# Fitting a minibinder to an ABC transporter domain

The surface this binder covers is a patchwork of helices and loops, where leucine, proline, methionine and tyrosine side chains lie among polar groups. It belongs to a bacterial ABC transporter domain-containing protein.

Target sequence: MSLLEVRGLTVRDALTGALIVRDVHFCLEPGTCLGVVGESGSGKSLTCLALLGLAPPSLRVSGSVRFGGIDLLQAGRETVRGIRGKRIAMIVQQPMTAFDPLYSMGAQLLETLRATTSAFSEKESRGRIIEALEMMHIHNPLDMLKKYPYQLSGGMLQRCMIAVALLQRPDIIIADEPTTALDSMNQREVVAQFHWIRERFGTSLILVSHDLGVVRQLAQEVLVMKDGVGVEYGGAELFSAPRHPYTRYLVDTRASLSKAFERVMQCR

Starting minibinder, 77 residues: MSRYEEFRKKFNELLEEFYEVLREFMKGGRTKEPDEKLKKQFRKLMQRLYELFEKYPFYHDERDERRFERFYRRFLR

Co-folded model of the target and the binder:
Amino acid sequence: MSLLEVRGLTVRDALTGALIVRDVHFCLEPGTCLGVVGESGSGKSLTCLALLGLAPPSLRVSGSVRFGGIDLLQAGRETVRGIRGKRIAMIVQQPMTAFDPLYSMGAQLLETLRATTSAFSEKESRGRIIEALEMMHIHNPLDMLKKYPYQLSGGMLQRCMIAVALLQRPDIIIADEPTTALDSMNQREVVAQFHWIRERFGTSLILVSHDLGVVRQLAQEVLVMKDGVGVEYGGAELFSAPRHPYTRYLVDTRASLSKAFERVMQCR
Amino acid sequence: MSRYEEFRKKFNELLEEFYEVLREFMKGGRTKEPDEKLKKQFRKLMQRLYELFEKYPFYHDERDERRFERFYRRFLR
Repeated sequence: MSLLEVRGLTVRDALTGALIVRDVHFCLEPGTCLGVVGESGSGKSLTCLALLGLAPPSLRVSGSVRFGGIDLLQAGRETVRGIRGKRIAMIVQQPMTAFDPLYSMGAQLLETLRATTSAFSEKESRGRIIEALEMMHIHNPLDMLKKYPYQLSGGMLQRCMIAVALLQRPDIIIADEPTTALDSMNQREVVAQFHWIRERFGTSLILVSHDLGVVRQLAQEVLVMKDGVGVEYGGAELFSAPRHPYTRYLVDTRASLSKAFERVMQCR
Repeated sequence: MSRYEEFRKKFNELLEEFYEVLREFMKGGRTKEPDEKLKKQFRKLMQRLYELFEKYPFYHDERDERRFERFYRRFLR
């Protein structure tokens, strides 16, 4: 039984009439990672927002999004609120949009945790926050809690965002371009952390990325999107034997860059 | 690119500029009042945000709107 089943997901701009996401289908199995790939403008990020009912008012969402027997697009607002942010967490492309720049990291993390549960004293809440930060390999969590979001590197801020998501022990993490703003060292660390989270907690992952290398490292299944349409959907074998011309183009473009680099080196 | 994706790209670029100005201000210490040069930078950013919302109505959420309102009250009043 799939943990998440998406059928006929369509997003239309009610102001212009344009179809931005058109009849998208996919499933997510428990403990697995689905990669959603495509170039900028393919609709992959909006697909993620639509799953959670977070599309802005100008966009109309239709289709079916079934999570544990509940269709999130048809469920009452209280039911969806009980799932969103708790059982399904989202990691946004720009971590600064996840944090209020006017408040310290400590104040925000404490407020977030206490908003989802009042079972803990302030001391207990801080202890859980420190533990989550340590799990994300943040070396000096007490010092980091005193800092503001703008005082943190993009990689550190990203790890804090992942830590916040883990405090709620979600069934699914939806990560929207989680490595795009990071240098290669921080990118590798985040990829390793997603691997670790899946292995340790059995958390399922939807990874939206334009980086085929990142997706290949994490995903068991891949949905390829172009112009709002899922043009190919399958296992990791589509990277070696793509069936759709666009998928082949994406794979060939990566291979062509590798060959061009080899020629420039001239030291073969 | 859809009209929503055009908005999202421009909004994210503006947000990055906002954080850069804020970072520069905080280097001078959080207890210091913003000087007129910094206030002018924030006003320009807020004006560009307003113009963006007028051109792309209903593509933003209330959380982002309230964040910029807090910045205005703290730094420009």

Every structure and binding outcome here is computed, and none is measured. Edits always refer to the binder, and each mutant is compared with the baseline, the best design so far.

## 1. N12V

Asn12, in the binder's first helix, rests against target Gln94. In the computational model, does N12V tighten or loosen the complex?

It tightens the complex and becomes the baseline. Valine keeps the contact, and its nonpolar surface may better suit the glutamine's methylene groups.

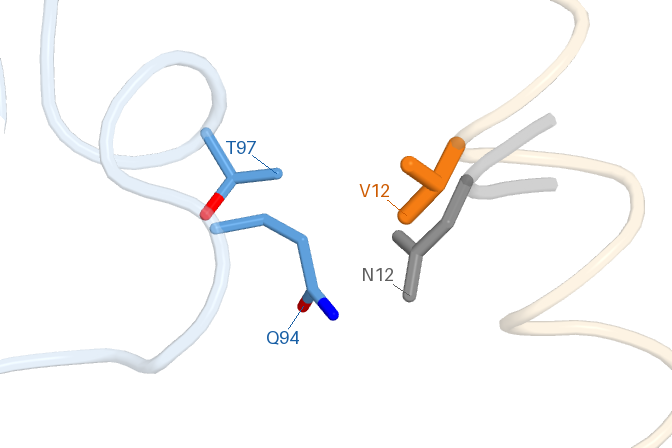
N12V, with the old side chain gray, the new one orange, and target Gln94 and Thr97 blue. Each close-up shows one of several predicted models, with close polar atoms joined by dashes; the text follows the consensus of the predictions, so the two can differ.

## 2. L22A and R63H

Binder Leu22 contacts target Pro101 and Tyr150, while Arg63, in the third helix, grazes target Thr97. What affinity change is expected for L22A with R63H?

A decrease, so the baseline stands. Ala22 no longer reaches Tyr150, and His63 has no steady partner. Lost hydrophobic contact is a plausible cause, though neither edit is tested alone.

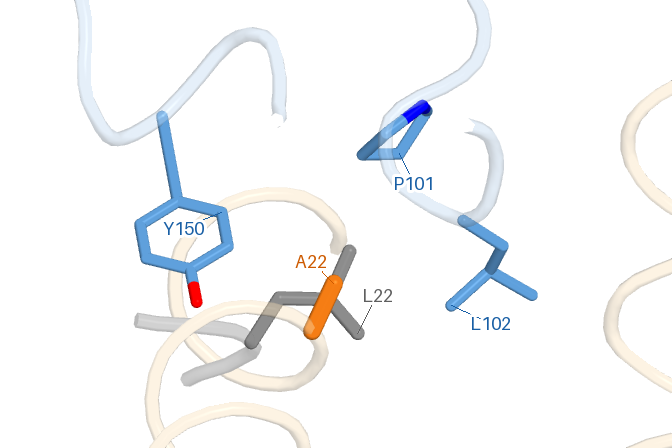
L22A beside target Pro101, Leu102 and Tyr150.

## 3. Y59H and R67W

Binder loop residue Tyr59 hydrogen-bonds to target Asp13, and third-helix Arg67 to the backbone of target Thr97 and Phe99. Are Y59H and R67W predicted to weaken or strengthen the association?

They weaken it and are dropped. No reliable pose emerges, so lost hydrogen bonds and tryptophan's bulk are only possible explanations.

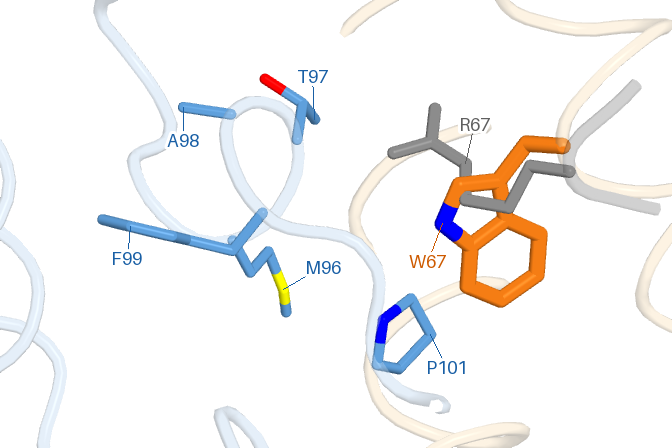
R67W near target Thr97, Phe99 and Pro101.

## 4. R67V and F71L

Binder Arg67 also touches target Pro101, and Phe71, a turn along, meets target Leu102. Do R67V and F71L tighten or loosen the modelled complex?

They tighten it, and both are kept. The smaller side chains preserve these two contacts. The arginine's hydrogen bonds are gone, suggesting that compact nonpolar packing can serve instead.

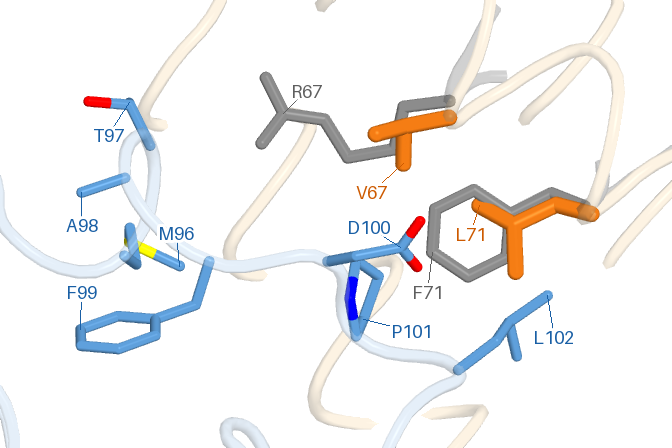
R67V and F71L along target Met96 through Leu102.

## 5. F58G and R63F

Binder loop residue Phe58 lies against target Ser58, hydrogen-bonding through its backbone, and binder Arg63 now bonds to the backbone of target Ala98. How should F58G with R63F change the predicted affinity?

It increases, giving a new baseline. Gly58 retains a backbone bond to Ser58, while Phe63 covers target Ala98, Phe99 and Asp100. Binder Pro57 gains contacts with target Leu15 and Ser58. Aromatic packing and a more pliable loop may both contribute.

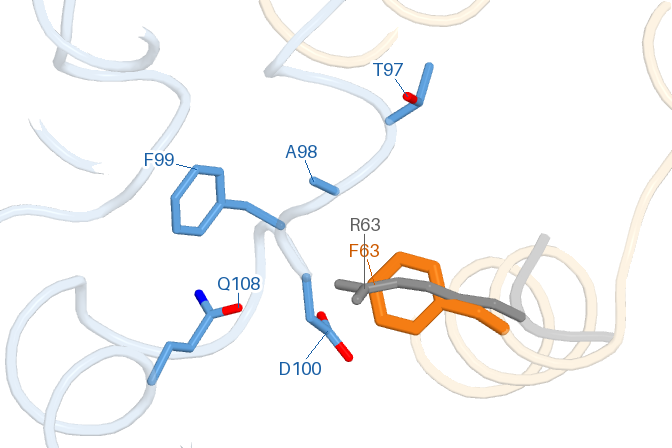
R63F beside target Ala98, Phe99 and Asp100.

## 6. F11R and F63D

Phe11, in the binder's first helix, touches target Thr97, next to the stretch that binder Phe63 covers. Do F11R and F63D weaken or strengthen the computed association?

They weaken it greatly and are discarded. Arg11 only brushes Thr97, and Asp63 loses steady contact. Charged groups probably replace these rings poorly, and target Asp100 may repel the aspartate.

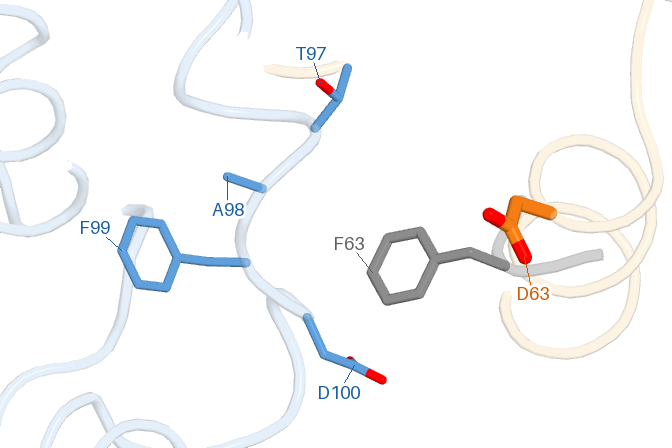
F63D near target Thr97 through Asp100.

## 7. Y19I

Tyr19, in the binder's first helix, nestles among target Met96, Pro101, Pro149 and Tyr150, hydrogen-bonding to the Met96 backbone. In the model, does Y19I tighten or loosen the complex?

It loosens it sharply, so tyrosine stays. The mutant cannot be placed confidently; isoleucine is probably too short to fill the space the ring occupies.

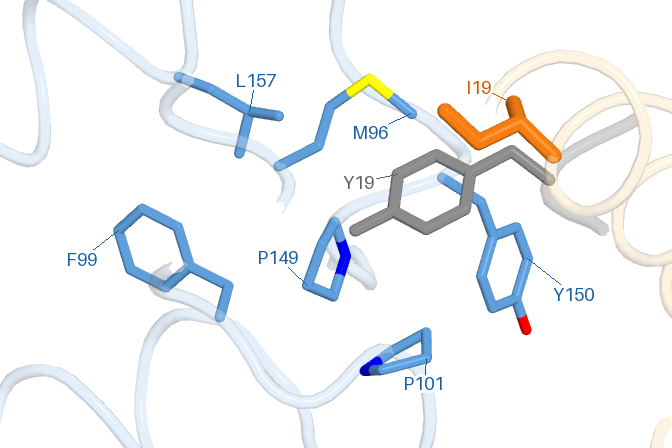
Y19I laid onto the earlier pose, among target Met96, Pro101, Pro149 and Tyr150.

## 8. H60V

Binder loop residue His60 just skims target Pro56 and Pro57. What is the expected affinity change for H60V?

A decrease, leaving the baseline unchanged. Val60 still skims target Pro57, and such faint contacts do not explain the loss.

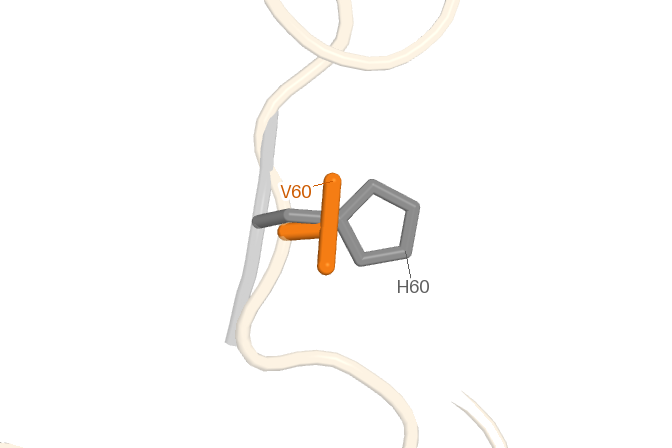
H60V, with no target residue close enough to draw.

## 9. Y19L and R70L

Binder Tyr19 occupies the pocket beside target Met96, while third-helix Arg70 forms a salt bridge with target Asp100 and touches target Tyr103. Are Y19L and R70L predicted to weaken or strengthen the association?

They weaken it severely, and neither is kept. There is no dependable pose. Leucine may fill the pocket as poorly as isoleucine, and removing the salt bridge could add to the cost.

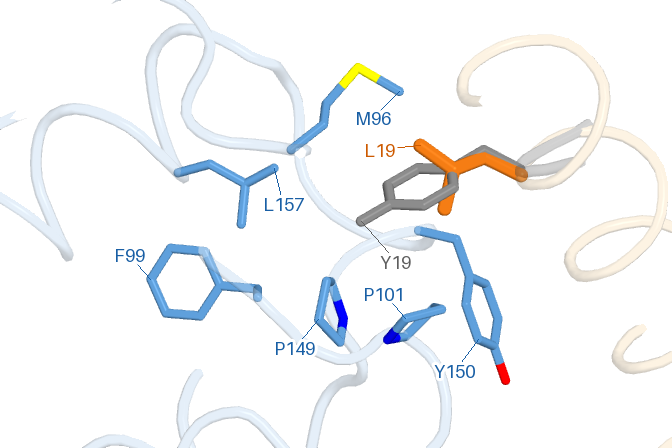
Y19L superimposed on the earlier pose, near target Met96, Pro101 and Tyr150.

## 10. Y19W and R70H

Binder Tyr19 and Arg70 still hold that pocket and salt bridge. Do Y19W and R70H tighten or loosen the modelled complex?

They tighten it and join the baseline. Trp19 gives up the hydrogen bond but keeps the pocket contacts and reaches target Leu157. His70 hydrogen-bonds to target Asp100 and touches target Leu102 and Tyr103. A larger ring plausibly fills the pocket better, though either edit could account for the gain.

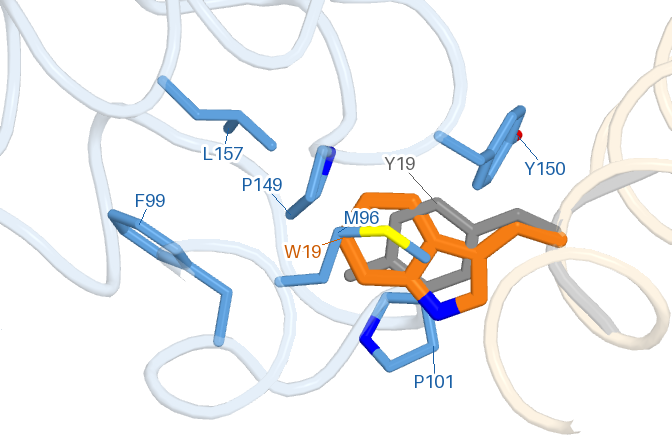
Y19W among target Met96, Pro101, Tyr150 and Leu157.

## 11. E16R and D35R

Glu16, in the binder's first helix, leans on target Met96; binder loop residue Asp35 has no lasting target contact. What affinity change is expected from E16R with D35R?

A large decrease, so both are rejected. Without a trustworthy pose, contacts cannot explain it, although two charge reversals might disturb the binder's fold or electrostatics.

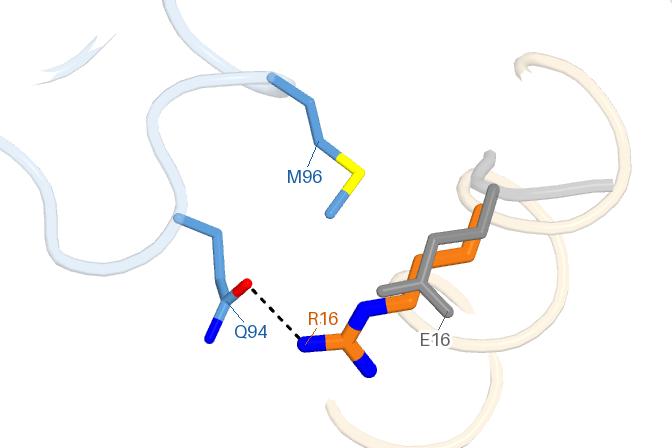
E16R beside target Gln94 and Met96.

## 12. Y4R and V12L

Tyr4, early in the binder's first helix, sits against target Leu46, Pro56 and Leu59, and binder Val12 against target Gln94. Do Y4R and V12L weaken or strengthen the predicted association?

They weaken it markedly, and the baseline holds. The pose is uncertain, but arginine's charge seems ill suited to that hydrophobic patch. The leucine's share is unknown.

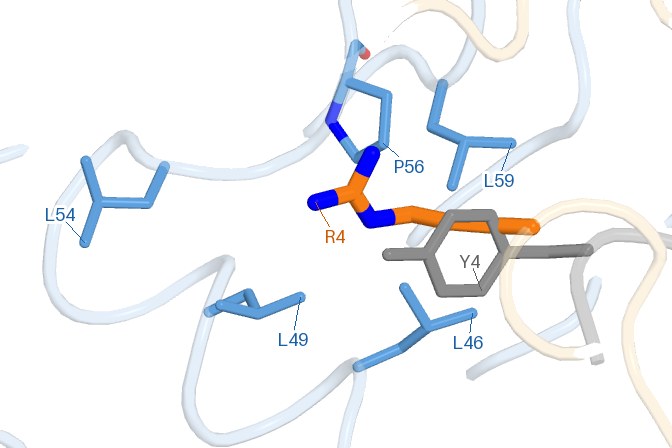
Y4R overlaid on the earlier pose, near target Leu46, Pro56 and Leu59.

## 13. Y4W and H60V

Binder Tyr4 covers the same patch, and binder His60 lightly touches target Pro56 and Pro57. In the model, do Y4W and H60V tighten or loosen the complex?

They loosen it greatly and are set aside. Trp4 keeps the patch contacts and adds target Leu49, but Val60 has no steady partner, and hydrogen bonds to target Tyr148 and Ser58 vanish elsewhere. H60V alone hurts an earlier baseline; tryptophan may compound that by shifting the binder.

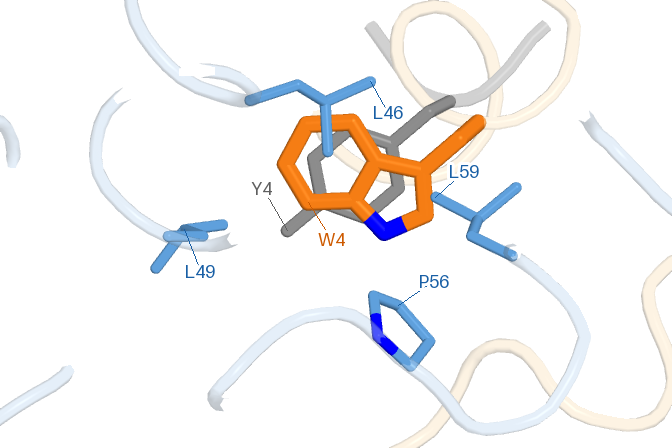
Y4W against target Leu46, Leu49, Pro56 and Leu59.

## 14. Y4D and H70R

Binder Tyr4 contacts target Leu46, Pro56 and Leu59, while binder His70 engages target Asp100, Leu102 and Tyr103. What is the expected affinity change for Y4D with H70R?

A steep decrease, and neither edit is retained. No convincing pose is found. Since earlier baselines tolerate Arg70, aspartate on the hydrophobic patch is the likelier cause.

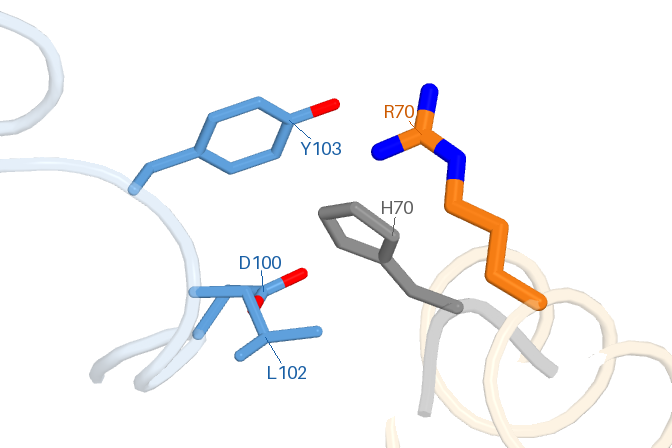
H70R placed on the earlier pose, beside target Asp100, Leu102 and Tyr103.

## What the target wants from a binder

Mutant 10 is the best design, with far better predicted binding than the start. It carries N12V, Y19W, F58G, R63F, R67V, R70H and F71L.

Final sequence: MSRYEEFRKKFVELLEEFWEVLREFMKGGRTKEPDEKLKKQFRKLMQRLYELFEKYPGYHDEFDERVFEHLYRRFLR

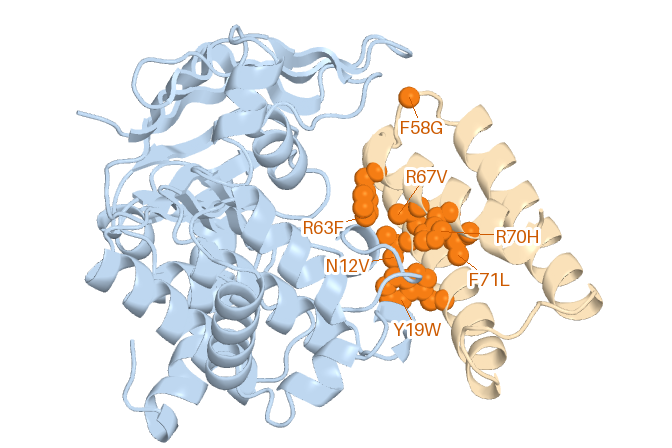
The final complex, with the target pale blue, the binder pale orange and changed side chains as orange spheres.

In the binder's first helix, the predictions favor a large aromatic residue at 19, between target Met96, Pro101 and Tyr150. They also favor valine at 12 and, judging from paired edits, keeping Tyr4, Phe11 and Leu22.

In the binder's loop, the favored design hydrogen-bonds to target Ser58 through its backbone and to target Asp13 through Tyr59, and it retains His60. Its third helix covers target Ala98 through Tyr103 with an aromatic ring at 63, compact nonpolar side chains at 67 and 71, and a hydrogen-bonding partner for Asp100 at 70, each introduced alongside another edit.

The predictions argue against aliphatic residues at binder position 19 and valine at 60. Less directly, they discourage charge at 4 or 11, tryptophan at 4, aspartate at 63, and reversing the charges at 16 and 35 together.